Engineer: A tryptophan sits on a helix at this site, among aliphatic and charged side chains. The target is a protein kinase domain-containing protein from Rhizopogon, possibly just one domain of it: MILEFTTPSYLTTSIRGNIRWAAPELFEVPEDDDENEAAPLLSIECDIYSFGSITLQVLTCKVPYYNVKKDHVVLEQVIRGKKPEPPKELQIALVHWEFIERCWLSRSHRPTVGEVVVFVAREL

The starting binder is an antibody Fv, numbered sequentially along each chain: VH: EVQLVQSGAEVKKPGSSVKVSCKASGGTLSGYYVSWVRQAPGQGLEWMGGINLSSGITNYAQKFQGRVTITADESTSTAYMELSSLRSEDTAVYYCARRNTGSENPDDSSWGQGTLVTVSS VL: NFMLTQPHSVSESPGKTVTISCTRSSGDIHITFVYWYQQRPGSAPTTVIYRYDERKSGVPDRFSGSIDSSSNSASLTISGLKTEDEADYYCQSLDYDTYELVFGGGTKLTVL

Predicted starting complex, target first:
Amino acid sequence: MILEFTTPSYLTTSIRGNIRWAAPELFEVPEDDDENEAAPLLSIECDIYSFGSITLQVLTCKVPYYNVKKDHVVLEQVIRGKKPEPPKELQIALVHWEFIERCWLSRSHRPTVGEVVVFVAREL
Amino acid sequence: EVQLVQSGAEVKKPGSSVKVSCKASGGTLSGYYVSWVRQAPGQGLEWMGGINLSSGITNYAQKFQGRVTITADESTSTAYMELSSLRSEDTAVYYCARRNTGSENPDDSSWGQGTLVTVSS
Amino acid sequence: NFMLTQPHSVSESPGKTVTISCTRSSGDIHITFVYWYQQRPGSAPTTVIYRYDERKSGVPDRFSGSIDSSSNSASLTISGLKTEDEADYYCQSLDYDTYELVFGGGTKLTVL
């Protein structure tokens, strides 16, 4: 799962197929375009965001933004900060939904890895 | 916009039961979590339990486990709370509240007007 | 199980700023969202703040919410106090261990 993001050949396919799980800051343009290589950090906070989207997928059996067919439309929504929605008929337990929403907060307010581990052990 | 309308006030004797209804008007309870919260005279808010209407899964506060039953009828957009073995300390205003469990519009929470239940000998 | 502790009452003059605290007894305040409700005398509660710091539509921007991990507390701040702000205020969070919604004890705000 996380290992797929570290394999170079798989990263190209994963980024294209992973727009639906990716944190919006991964698509921010650096102040200095010449130093663009330094910037999309595969930071722990980006992984926590993706965990939230994966958790939604596990609980609903639908990919994030399942209601949007075209990937470039999904990318626009991600950049604008619009979050994935569960199907209306498949409501998620309140505890699970609140945790997913916390994963999608701004970088500094997302759950820690320790909190994710506790959540997985208890709920999933 | 969405209005939660609760049943009218009730006067009950100790040992009896009460069932309070909460109906969504101008909207639905489907896709929401509905909580029941009570407030004794001069006291704070106390959560009793709730129901996820899509799954029918209920959660009850430990204090009320065994005395409270929460149900819902999606076809009429109505939730119910029944409290049994009433005591005088159950005299309170009982509120229902709904809360969206999806991310699209978290700002659509609402509270019912409250139902006074008086338990007296 | 945790408790949310609020001061029993606070008072302040019109035009001033008040902060109502909500301190979590165990576990970190940022674990689940904190909500704030206003209840005027004789009325049902209404939501003022959801998800830590987001105002419900129609709530004046002089109401703001925040959390502070160092004191393990949430705060509701009301600036430019008006007499209509006189009400009881409750914080609320979710207990992950019991799946219960936990309310604070409530704070009576008096505007003098």

Analyst: That tryptophan is target W97. The heavy chain meets it and the stretch before it, while the light chain covers target V95, E98, E101 and R102. All structures and outcomes here come from prediction, with nothing measured in a lab. Each variant is compared with the reference, the best design so far.

Engineer: Briefly, what does light-chain H30R do to binding?

Analyst: It is predicted to impair it. In CDR-L1, H30 hydrogen-bonds to target E115 and has a backbone hydrogen bond with target R102. The arginine variant has no reliable pose, so losing the E115 bond is only a possible cause.

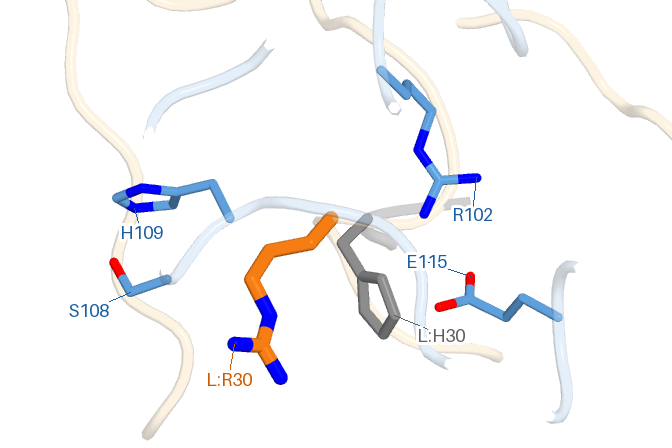
Light-chain H30R near target R102 and E115, with the old side chain gray, the new one orange and target residues blue. Throughout, dashed lines are the polar contacts of just the one model drawn; some don't hold up in repeat predictions, and the text doesn't count them.

Engineer: Suppose light-chain H30G is introduced instead. What happens?

Analyst: Predicted binding weakens. Glycine has no side chain to reach target E115 and may loosen the loop, though the modelled complex is too uncertain to confirm either effect.

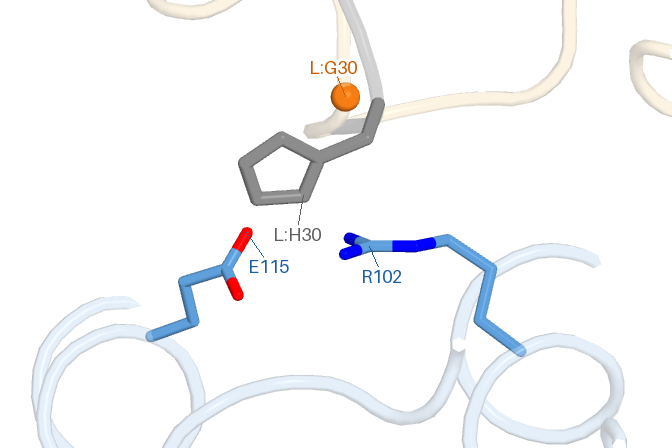
Light-chain H30G with target R102 and E115.

Engineer: Does the light-chain F33W/R51E variant lose affinity?

Analyst: Yes, computed affinity drops. F33 in CDR-L1 lies against target E98, E101, R102 and L105, and R51 in CDR-L2 forms a salt bridge with target E101. Tryptophan might crowd that patch, and glutamate might repel E101. The new contacts are unclear, and this pair cannot apportion the blame.

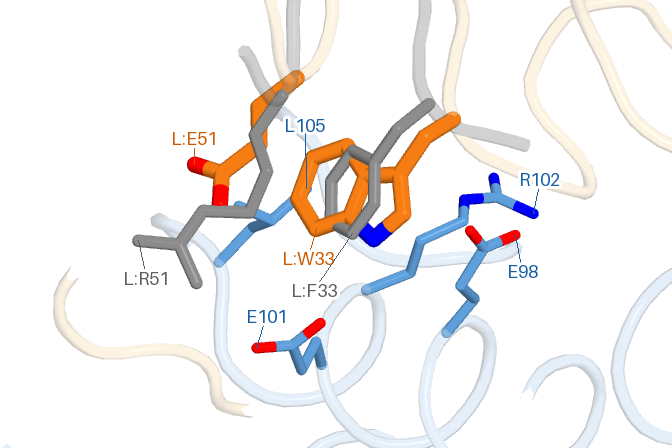
Light-chain F33W/R51E with target E98, E101, R102 and L105.

Engineer: Is light-chain L101Y predicted to bind more strongly?

Analyst: No, it is predicted to bind more weakly. This CDR-L3 leucine only grazes target L94, and the variant cannot be placed with confidence, so contacts explain little. There may be no room for an aromatic ring.

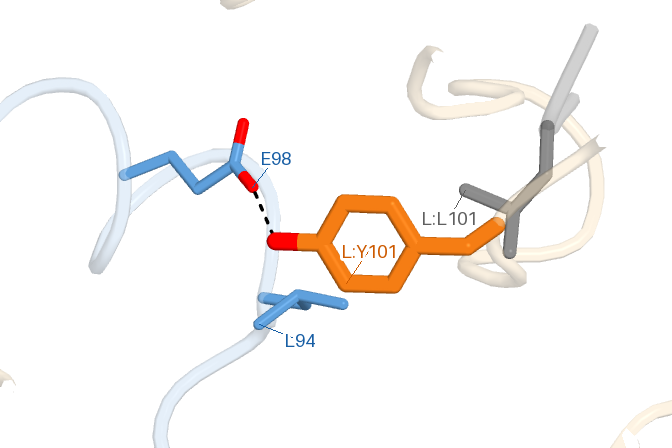
Light-chain L101Y beside target L94 and E98.

Engineer: In short, how does light-chain H30N affect binding?

Analyst: It impairs modelled binding. Asparagine can form hydrogen bonds, but it is shorter than histidine and may miss target E115. Without a dependable structure, that remains an inference.

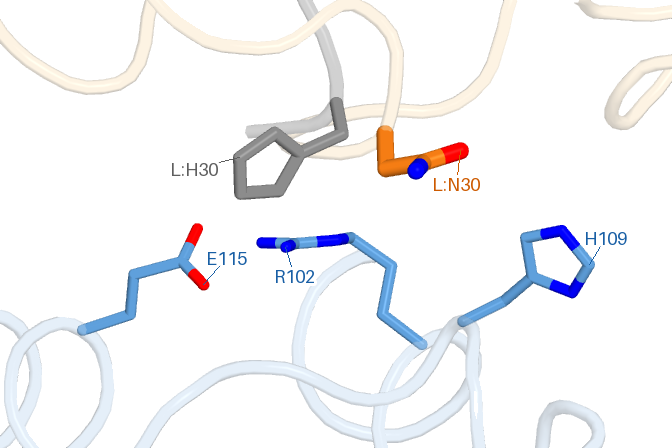
Light-chain H30N near target R102, H109 and E115.

Engineer: Suppose the binder carries light-chain R51D. What follows?

Analyst: Binding is expected to weaken, so the starting design is still the reference. Aspartate's placement is unresolved, but it cannot reproduce arginine's salt bridge with target E101. Both variants with an acid here fare worse, which suggests that this position needs to complement the target's negative charge.

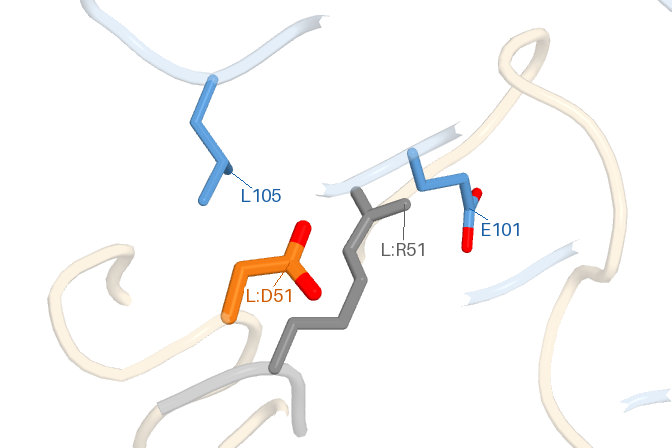
Light-chain R51D with target E101 and L105.

Engineer: Does the heavy-chain T101I/light-chain T32G variant lose affinity?

Analyst: No, it gains a great deal of predicted affinity and becomes the reference. In CDR-H3, T101 hydrogen-bonds to target Q91 and has a backbone bond with W97, whereas isoleucine nestles against target I92, L94 and W97, a hydrophobic match. Light-chain position 32, in CDR-L1, only brushes target E98 and R102 as either residue.

The surrounding interface shifts too. Heavy-chain N52 gains a hydrogen bond to the backbone of target I92, and target E98 gains a backbone bond with light-chain F33 and a hydrogen bond with light-chain Y96. Light-chain I31 loses its backbone bond with target R102, and packing disappears between heavy-chain E104 and target E85, and between light-chain Y96 and target R122. Glycine may let its loop settle differently, but this variant alone credits neither replacement.

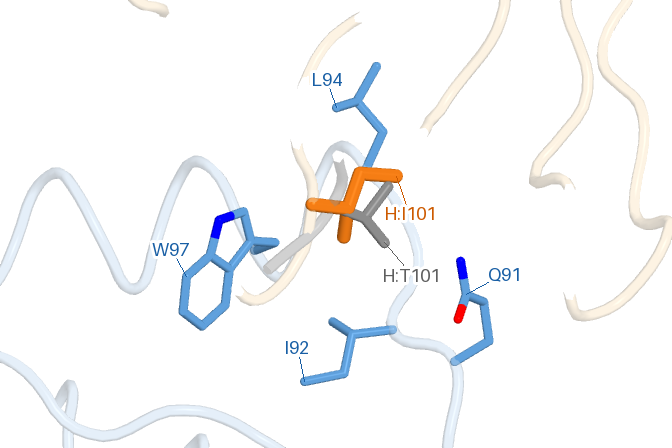
Heavy-chain T101I among target Q91, I92, L94 and W97.

Engineer: Is light-chain Y99E predicted to bind more strongly?

Analyst: No, it appears comparable, and the reference keeps tyrosine. Y99 in CDR-L3 rests on target V95 and E123 and hydrogen-bonds to the latter. Glutamate retains only the V95 contact. Heavy-chain N52 also loses its bond to target I92, and heavy-chain I101 its packing with target L94, so these contacts seem dispensable here.

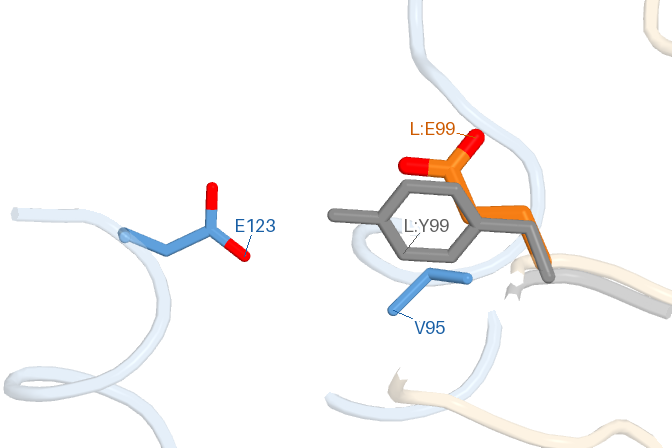
Light-chain Y99E with target V95 and E123.

Engineer: Briefly, what about light-chain H30R on this reference?

Analyst: It improves predicted binding and is carried forward. Histidine and arginine both make the backbone bond with target R102, and heavy-chain I101 slips away from target L94, so the contacts do not explain the gain. However, histidine in this background already lacks its bond to target E115. Replacing it may therefore cost less than in the starting design, where the same replacement does harm.

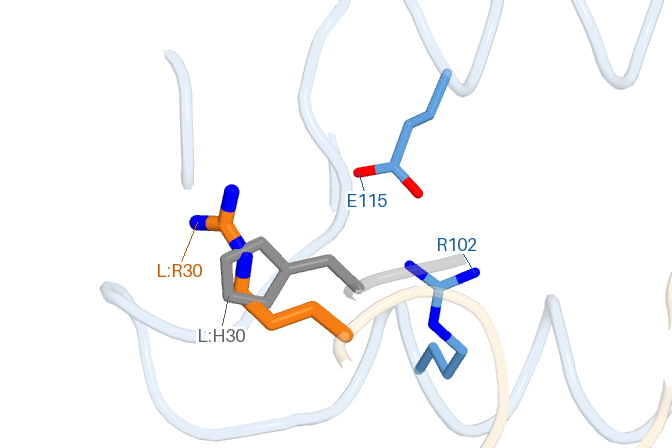
Light-chain H30R beside target R102 and E115.

Engineer: Suppose heavy-chain R99Y is introduced. What happens to binding?

Analyst: It is predicted to weaken sharply, and no trustworthy pose emerges. This CDR-H3 arginine forms a salt bridge with target E98 in the starting design, but in the reference it only skims target L94 and E98. Such light contact hardly accounts for the loss. Its charge may still suit the acidic surface, or it may support the loop's shape.

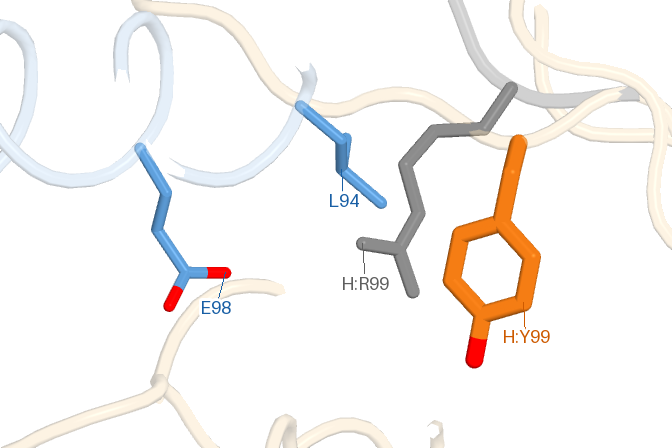
Heavy-chain R99Y laid onto the reference's pose, with target L94 and E98.

Engineer: Does heavy-chain G102N lose affinity?

Analyst: Yes, modelled affinity falls, so glycine stays. In CDR-H3 it makes only faint contact with target E85, P86 and W97. Asparagine packs against E85, and heavy-chain I101 gains a backbone bond with target W97. Since added contacts accompany a worse result, the loop may depend on glycine's small size or backbone freedom.

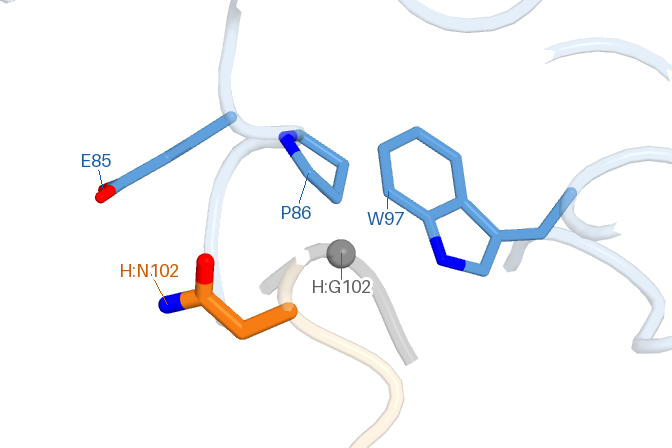
Heavy-chain G102N near target E85, P86 and W97.

Engineer: Is heavy-chain I101T predicted to bind more strongly?

Analyst: No, the prediction is about the same, and isoleucine is retained. Here isoleucine leans on target W97. Threonine packs against target L94 and W97 and hydrogen-bonds to Q91, which also gains backbone bonds with heavy-chain Y32, L53 and S54. Either side chain serves. That points toward light-chain T32G as the source of the earlier large gain, although the background now also includes light-chain R30.

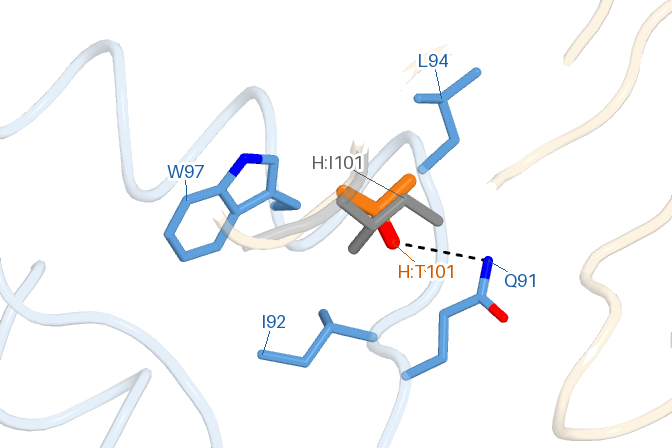
Heavy-chain I101T among target Q91, I92, L94 and W97.

Engineer: In brief, what does heavy-chain L53P do to binding?

Analyst: It improves computed binding, and this variant becomes the reference. The CDR-H2 leucine has no consistent target contact, and proline only just reaches target Q91. However, neighbouring heavy-chain S54 gains a hydrogen bond to Q91, and light-chain Y96 gains one to target R102. Proline restricts the backbone, so it plausibly helps by positioning the loop.

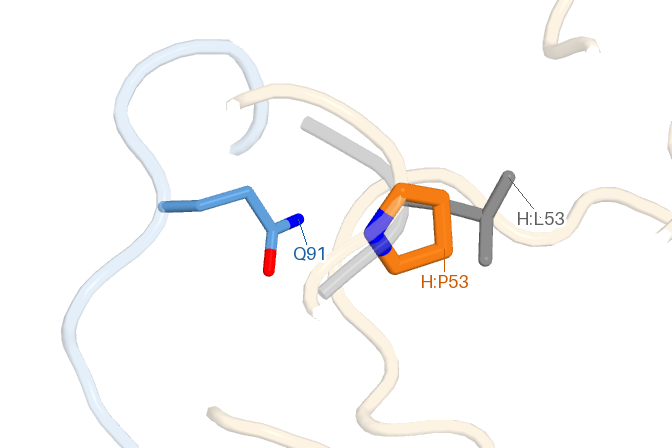
Heavy-chain L53P beside target Q91.

Engineer: Suppose heavy-chain I101Y/light-chain L94V is introduced. What happens?

Analyst: Binding is expected to become far weaker. In the reference, heavy-chain I101 sits against target W97, and light-chain L94, in CDR-L3, against target L94, V95 and E98. Tyrosine may be too bulky and valine too short, but the variant's pose is uncertain and the effects cannot be separated.

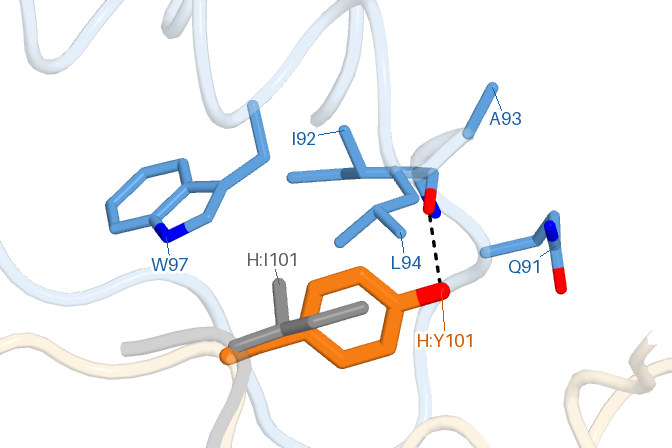
Heavy-chain I101Y with target Q91, I92, L94 and W97.

Engineer: Which design ranks best overall?

Analyst: The one with heavy-chain L53P/T101I and light-chain H30R/T32G. Its interface is confidently modelled, and it is predicted to bind far better than the start: VH: EVQLVQSGAEVKKPGSSVKVSCKASGGTLSGYYVSWVRQAPGQGLEWMGGINPSSGITNYAQKFQGRVTITADESTSTAYMELSSLRSEDTAVYYCARRNIGSENPDDSSWGQGTLVTVSS VL: NFMLTQPHSVSESPGKTVTISCTRSSGDIRIGFVYWYQQRPGSAPTTVIYRYDERKSGVPDRFSGSIDSSSNSASLTISGLKTEDEADYYCQSLDYDTYELVFGGGTKLTVL

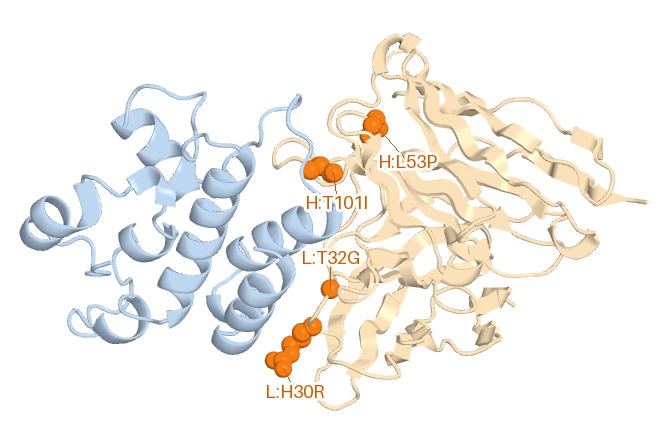
The whole final complex, with the target pale blue, the binder pale orange and side chains that differ from the start as orange spheres.

Engineer: What does this target want from a binder?

Analyst: The predictions favor nonpolar and aromatic packing along the helix, bordered by complementary charges. Light-chain F33, L94 and Y96 cover the surface around target V95 and E98, while heavy-chain position 101 meets target W97 and accepts isoleucine or threonine. Light-chain R51 pairs with target E101, and light-chain D97 with target R122. Small polar residues hold the target's loops: heavy-chain N52 and S54 at Q91, and heavy-chain S103 at P84 and E85.

The predictions also favor proline at heavy-chain 53, glycine at heavy-chain 102 and probably glycine at light-chain 32, perhaps for loop shape. Arginine at light-chain 30 helps only in the background with heavy-chain I101 and light-chain G32, and light-chain 99 tolerates glutamate. They disfavor an acid at light-chain 51, tyrosine at heavy-chain 99 or light-chain 101, and the combination heavy-chain I101Y/light-chain L94V.